User: The target is a DUF4440 domain-containing protein from Actinomycetes, possibly just one domain of it, and the binder is a 92-residue minibinder.

Target: MGDRGGAAAAGAPRARLAQARRELLDPEFTEVGRSGRRWNRETMLAELPAMDGPDTTGPQRRRVRVTDMVGRLLAPDLVHLTYATEVNGARALRSSLWRRNADGAWRLYYHQGTPAP

Starting design: SEVEEILKELEKLVDEIKDEDARKSFKRYIKQLRKNYESATTEEEKEKQIIRIITALLIIFFVVAANNKNPDPAFLGRLPKAVAYFLAFSFF

Predicted complex (target, then binder):
């Protein structure tokens, strides 16, 4: 039996997700969530552990469906993504603006979710 | 490796961009992503570059899909993981 020590797949998905949020949120990031709540980079990062999903205490089989994703290059450094999500039967239409920052990295500048039937 | 496979798919997708200026710009960006990943010396820097590579995958894929009709099926298999990363930013 191989001695892997579990290292190959070790990183916790939550820790990797938190790192992704820190790396990918634009300094001027804002969002209007499907509840109508407004967020910015500071408040989003401050509440990430408490907001690690719709229900962090419950299901093992949490699954997010994404459909109808389309990307449009609005400018050389600006992409508009639109898509639909379904989480626990709750459907939302989503709009995201990604832009290239001065350091070359693409970051999420704006996101909006809207409840849908 | 998984990262190398993603980079190879990015290179294929960029070749499908018909606008010459956009294709050149994205090709340069992908080359820079590969170089930065290969030169990273710490695990923190490697993870930072992996995050950027996955983000590029999503962005470029859907730009190409909007302009082309026939995405590579092998690439589509990696899409759910990339999408899961972006959904983590969506707070309802």

How does the starting design sit?

Expert: All structures and binding effects here are model predictions, not experimental findings. The binder leans mainly on helices 3 and 5. In helix 3, I51, T55, I59 and F62 cover a largely hydrophobic surface that includes target L24, M69, V79, W98 and W106, while R52 forms salt bridges with target E23 and D103. From helix 5, F89 rests against target A20, R21, L24 and L25. Helix 2 reaches target W106 through Y29, and the binder's tail pairs its backbone with target R34.

User: What happens in the first trial, with Y29->F, A66->L and S90->F?

Expert: The combination is computed to be strongly unfavorable, so the starting design stays. No reliable binding arrangement emerges, leaving no new contacts to examine. Originally, S90 lies against target R94 and H111, and A66 grazes target V70 and G71. Larger side chains may crowd those sites, but no single replacement can be blamed.

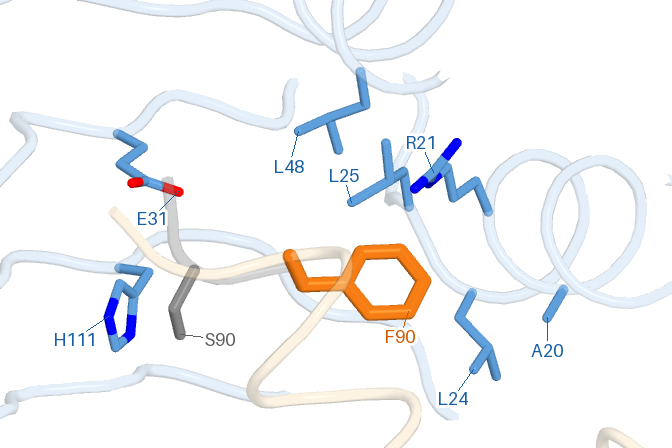
Close-up of S90->F with target L24, E31 and H111, showing the old side chain in gray, the new one in orange and target residues in blue. Throughout, dashed lines are the polar contacts of just the one model drawn; the discussion ignores those that don't recur across predictions.

User: What about I51->L and A66->N, both in helix 3?

Expert: This pair is computed to be strongly favorable and becomes the best design so far. N66 turns a glancing contact into packing against target V70 and a hydrogen bond to the backbone of G71. L51 keeps target Q19 and A20 but gives up E23 and L24. The amide's new bond plausibly helps, though the two effects are not separated.

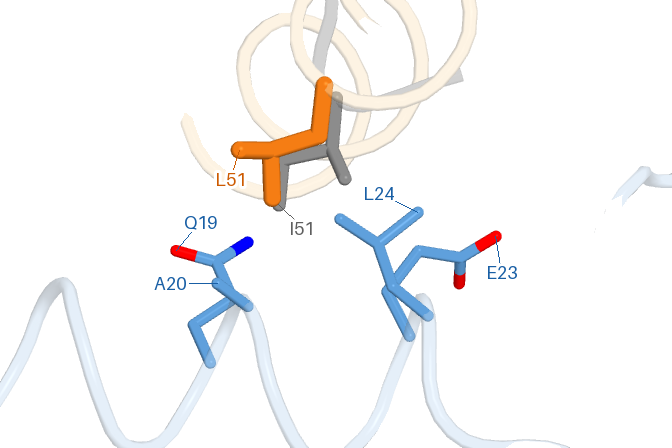
I51->L beside target Q19, A20, E23 and L24.

User: Building on that, how do E44->Y and R52->E fare?

Expert: They are computed to be unfavorable and are dropped. Y44 settles against target Q19 and A20, but E52 loses the salt bridge to target E23, and the binder moves. Putting an acid where arginine complemented an acid is a likely cost.

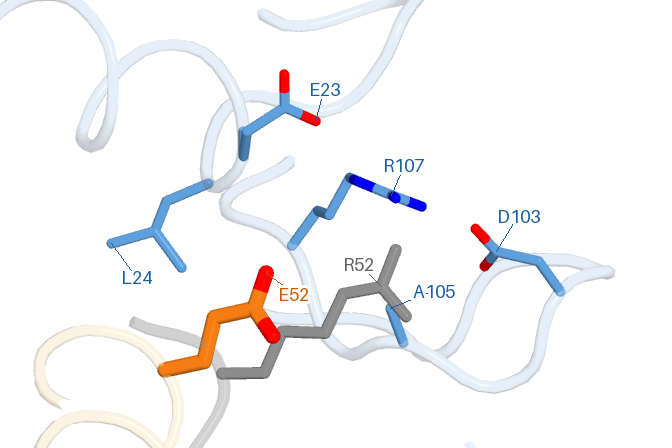
R52->E with target E23, D103 and R107.

User: And F62->D with L87->Q?

Expert: That trial is computed to be very unfavorable. D62 retains the contact with target M69 and the backbone bond to G71, and reaches L81. Q87 leaves target Y83 to bond with the backbone of V64. Both put polar groups on a greasy surface, where shedding water probably costs more than they recover.

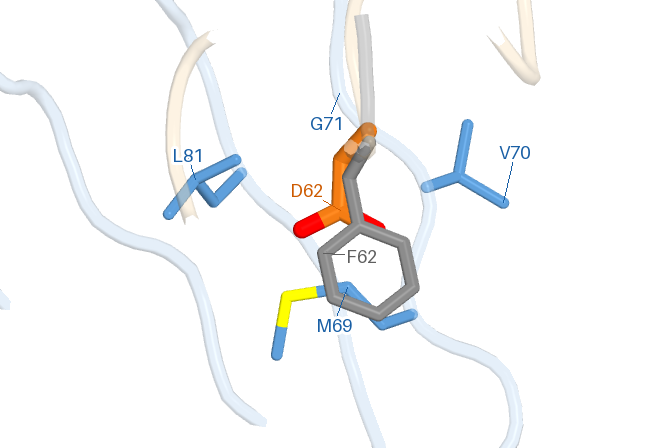
F62->D near target M69, G71 and L81.

User: What comes of K48->R, L51->F and R52->F?

Expert: Together they are computed to be unfavorable. R48 gains a salt bridge to target E23 as F52 loses one, and F51 trades target Q19 for L24. The binder repositions, and L58 loses target L81. The bulky rings may disturb how helix 3 sits.

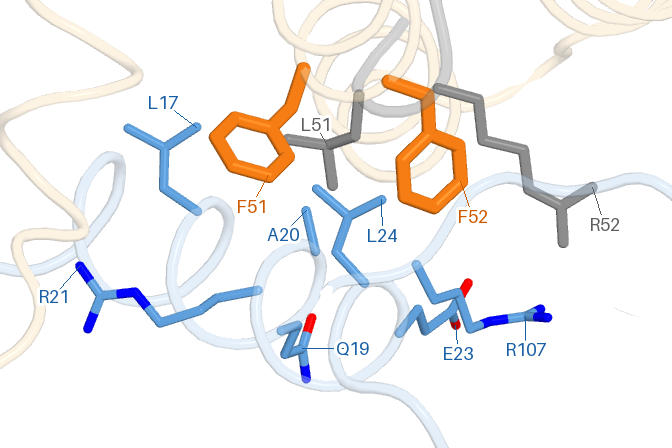
R52->F and L51->F with target A20, E23 and L24.

User: How about E47->D, A84->V and F92->L?

Expert: These are computed to be roughly neutral, and the best design so far stands. D47 only brushes target Q19, as E47 does, and V84 skims target V64 and V66. L92 preserves the backbone bonds to target E31 and R34 and the contact with W39, exchanging M44 for L48. The aromatic ring therefore seems dispensable here.

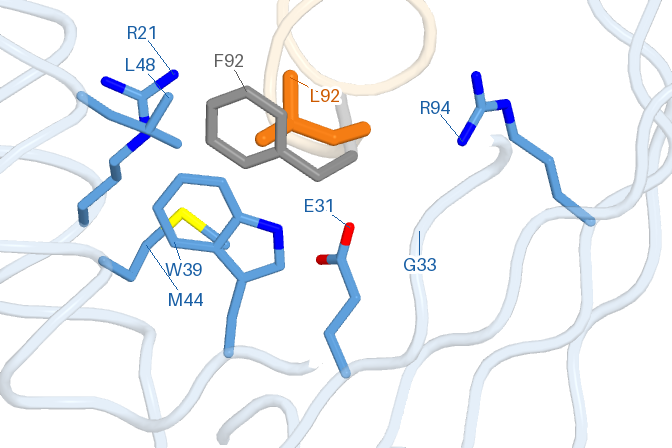
F92->L among target E31, W39, M44 and L48.

User: What do A22->D and N66->A do?

Expert: Their effect is computed to be severely unfavorable, and no dependable complex is predicted. Alanine cannot make the side-chain bond from N66 to target G71, while D22 brings charge to a helix 2 position that faced target L73 and P76. The starting design docks with A66, so that reversal is probably not the whole explanation.

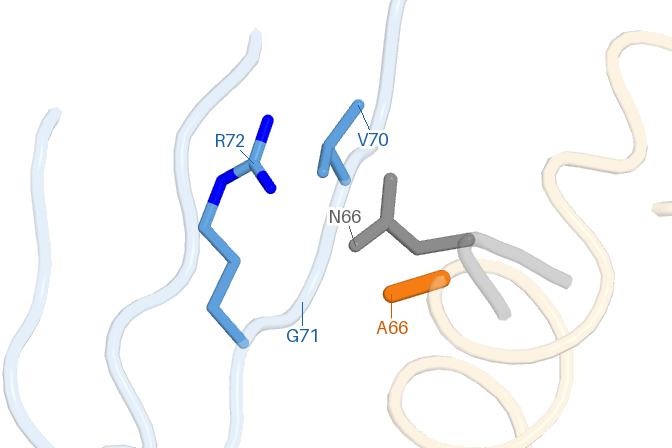
N66->A alongside target V70, G71 and R72.

User: And if the replacements are F26->M and F89->K?

Expert: The result is computed to be strongly unfavorable. M26 keeps target W106 and adds L73. In the altered docking, however, K89 abandons the pocket of target L17, A20, R21, L24 and L25 and ends up beside R62, another positive charge. That pocket likely needs a hydrophobic occupant.

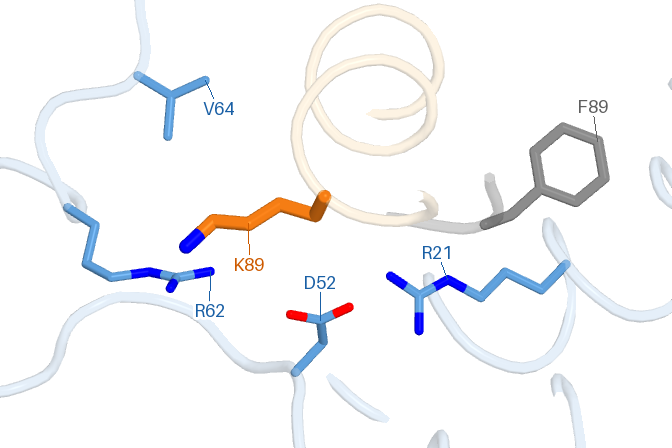
F89->K with target R21, R62 and V64, the old binder laid onto the new pose.

User: What is the outcome for E47->N and T55->E?

Expert: It is computed to be highly unfavorable, with no trustworthy placement of the binder. E47 has only a marginal contact with target Q19, whereas T55 sits against target W98. A longer, charged side chain in that hydrophobic spot is the likelier problem, although this is an inference.

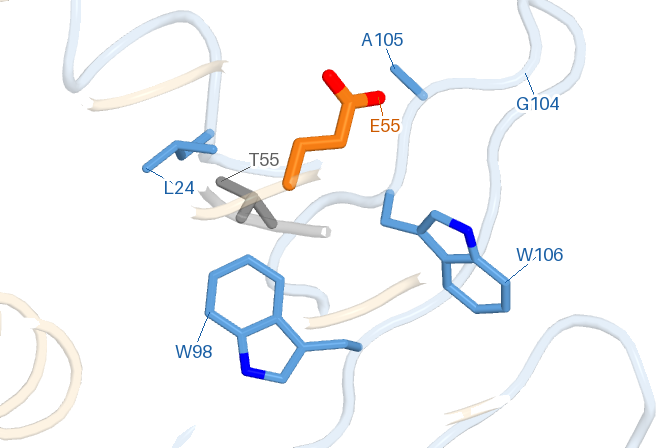
T55->E next to target L24, W98 and W106.

User: What about Q32->G in helix 2 and L87->I in helix 5?

Expert: This trial is computed to be unfavorable. I87 extends its reach from target Y83 to V64, V66 and T85, and position 32 stays off the target. Those contacts do not explain the decline. Glycine may weaken helix 2, where A22 loses target P76.

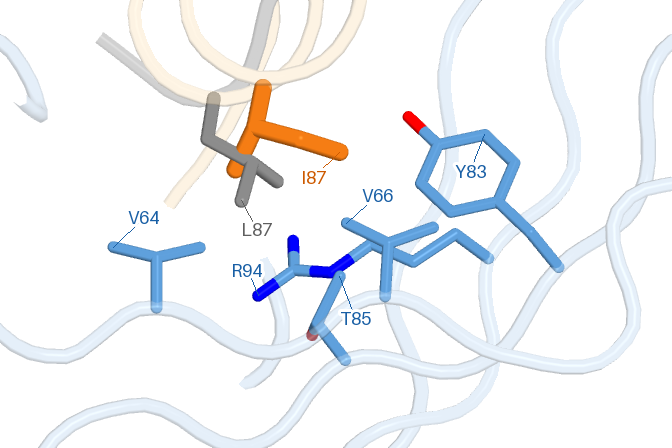
L87->I with target V64, V66, Y83 and T85.

User: How do R52->D and L87->Y turn out?

Expert: They are computed to be very unfavorable. D52 replaces the salt bridge to target E23 with an acid facing an acid, which should repel. Y87 moves from target Y83 to M69, perhaps because its ring fits poorly, and the binder sits differently.

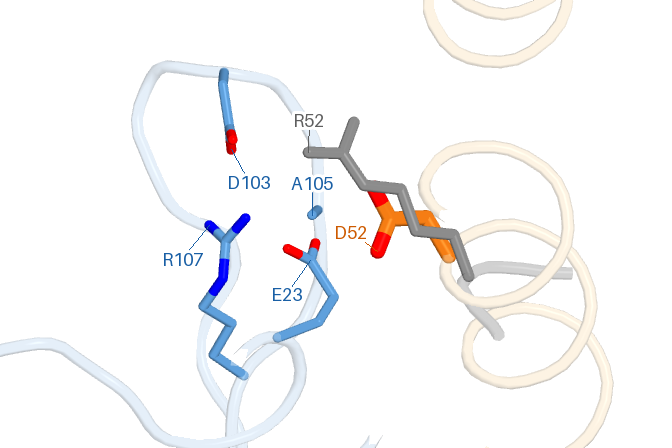
R52->D near target E23, D103, A105 and R107.

User: And the conservative pair E47->D and K48->R?

Expert: That pair is computed to be unfavorable. D47 gains a salt bridge to target R16, and R48 gains one to target E23. Meanwhile, L58 loses target M69 and L81, and V83 loses target V66. Exposed charge pairs may not repay lost hydrophobic packing.

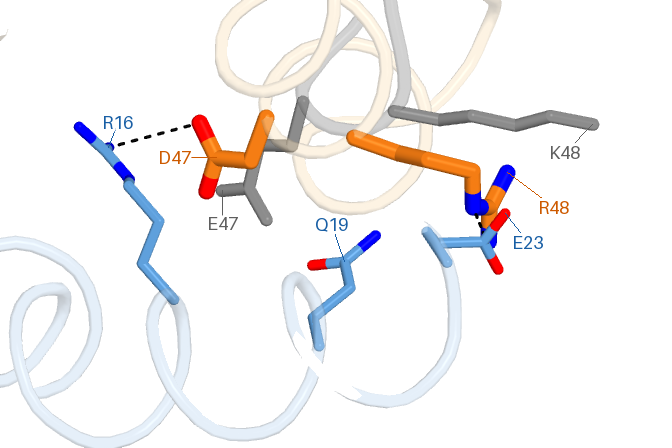
K48->R and E47->D with target R16, Q19 and E23.

User: What happens with F91->I and F92->N in the tail?

Expert: These replacements are computed to be favorable and join the best design so far. I91 nestles against target R94 and H111, where F91 has only fleeting contact with target E31 and R94. N92 gives up target M44 but keeps W39 and the earlier backbone bonds, adding a side-chain bond to E31 and a backbone bond to R94. A smaller, more polar tail appears to suit this charged patch.

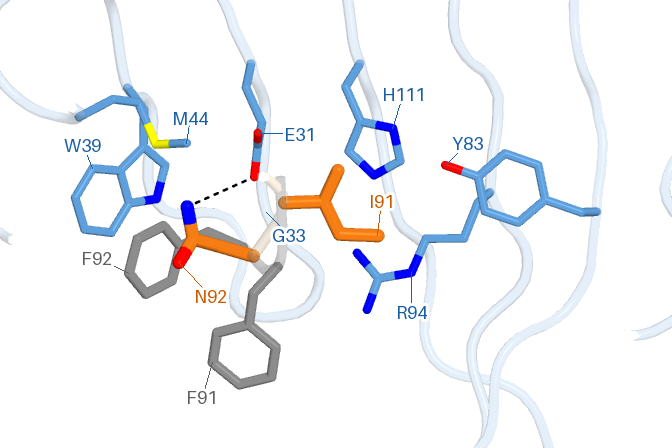
F92->N and F91->I with target E31, W39, R94 and H111.

User: From there, what do Y29->R, E47->R and L58->V give?

Expert: The set is computed to be strongly unfavorable. R29 loses the tyrosine's contacts with target G104, A105 and W106 and approaches the positive R100. R47 leaves target Q19 and just grazes A7, while the shorter V58 no longer reaches target M69 or L81. Repulsion and lost packing could both contribute.

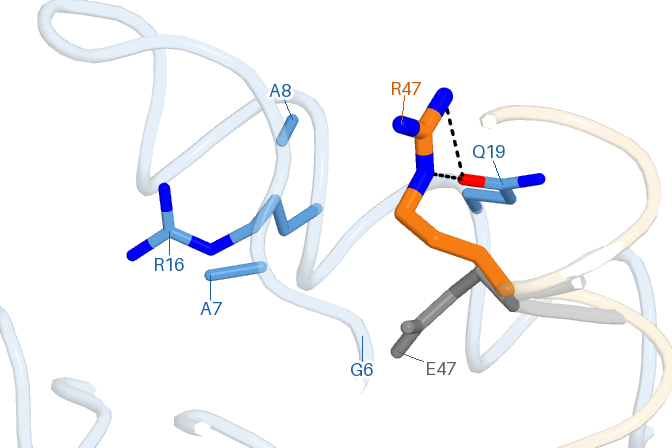
E47->R with target A7, R16 and Q19.

User: How about F62->L with A74->K?

Expert: That is computed to be unfavorable. L62 touches target M69 and L81 but loses the backbone bond to G71, and position 74 in helix 4 remains away from the target. Phenylalanine may seat the end of helix 3 better, though K74 could have an indirect effect.

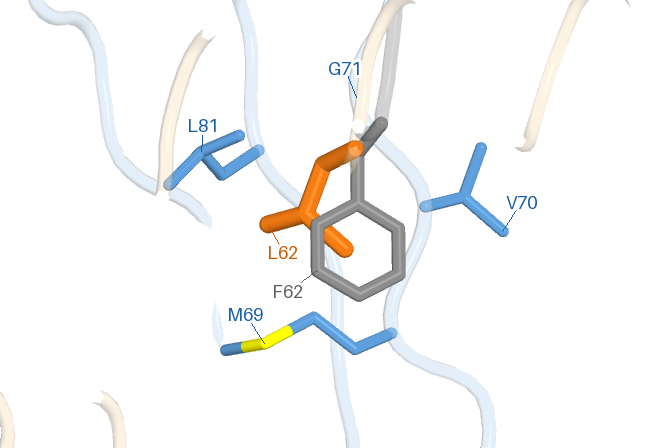
F62->L beside target M69, G71 and L81.

User: And I59->V with L87->A?

Expert: Shrinking both is computed to be unfavorable. V59 still meets target V79, W98 and W106, while A87 exchanges target V66 and Y83 for V64. The smaller side chains presumably fill these hydrophobic surfaces less completely.

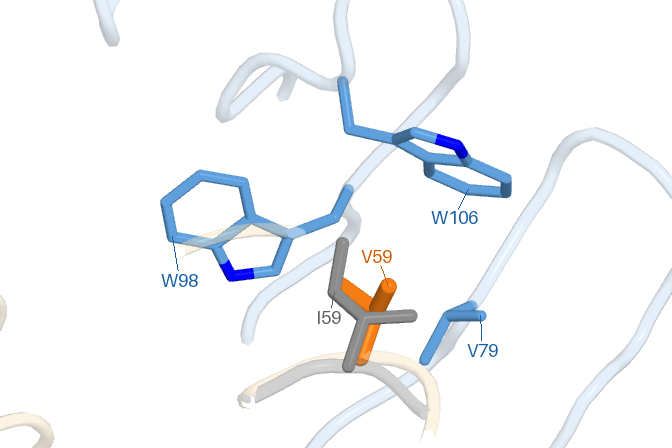
I59->V against target V79, W98 and W106.

User: What follows from G77->D, I91->F and N92->I?

Expert: This combination is computed to be unfavorable. F91 loses the packing against target R94 and H111. I92 keeps its backbone bond to target R94 but loses those to E31 and R34, along with the side-chain contacts. Position 77 stays clear of the target, so the loosened tail is the most visible explanation.

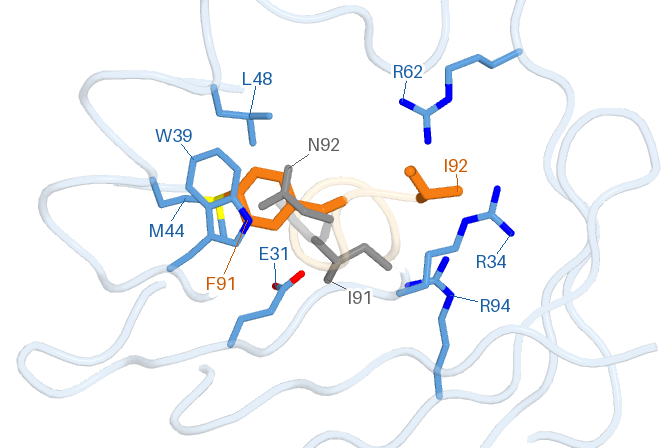
N92->I and I91->F with target E31, R34, W39 and R94, the old binder laid onto the new pose.

User: What about S25->R, Y29->N and L87->I?

Expert: The trio is computed to be favorable and is carried forward. N29 trades aromatic packing for hydrogen bonds to target W106 and the backbone of G104, and it touches R100. R25 gives up the serine's bond to target R100 and lies against P76. I87 adds target M69 to V66 and Y83. Since L87->I also appears in an unfavorable trial, its own contribution is uncertain.

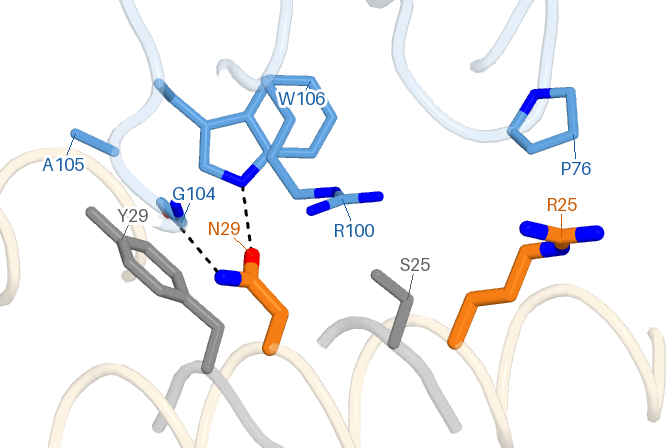
Y29->N and S25->R with target P76, R100, G104 and W106.

User: Which design is best overall?

Expert: It is the one carrying S25->R, Y29->N, I51->L, A66->N, L87->I, F91->I and F92->N. Its predicted binding is far better than the start's, and its interface is modelled with confidence.

Final design: SEVEEILKELEKLVDEIKDEDARKRFKRNIKQLRKNYESATTEEEKEKQILRIITALLIIFFVVANNNKNPDPAFLGRLPKAVAYFIAFSIN

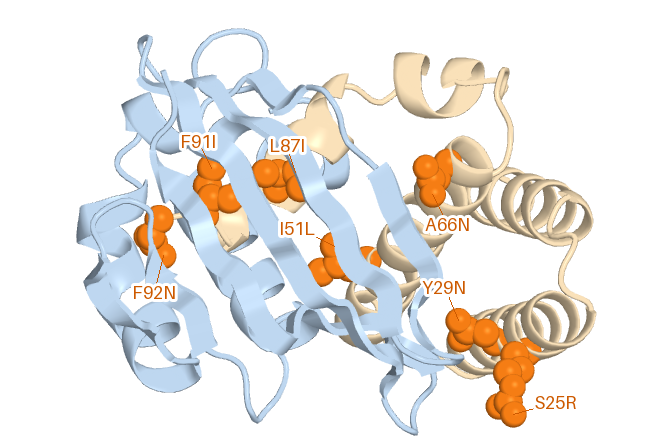
The whole final complex, with the target in pale blue, the binder in pale orange and side chains that differ from the start as orange spheres.

User: So what does this target want from a binder?

Expert: The predictions favor a well-filled hydrophobic center, although replacements come in groups and individual roles remain inferences. Binder L51, T55, I59, F62 and F86 cover target L24, M69, V79, L81, W98 and W106. F89 fills the pocket by target L24 and L25, and a leucine or isoleucine at 87 suits target V66 and Y83.

Around that center, they favor amides that can form hydrogen bonds: binder N29 to target G104 and W106, N66 to target G71, and N92 to target E31, with I91 against target R94. They also favor keeping binder R52 opposite target E23 and D103.

They disfavor charge at binder positions 55, 62 and 89, acids at 52, arginine at 29, and shorter side chains at 58, 59 and 87. Extra salt bridges at the rim are not predicted to help when hydrophobic packing is lost with them.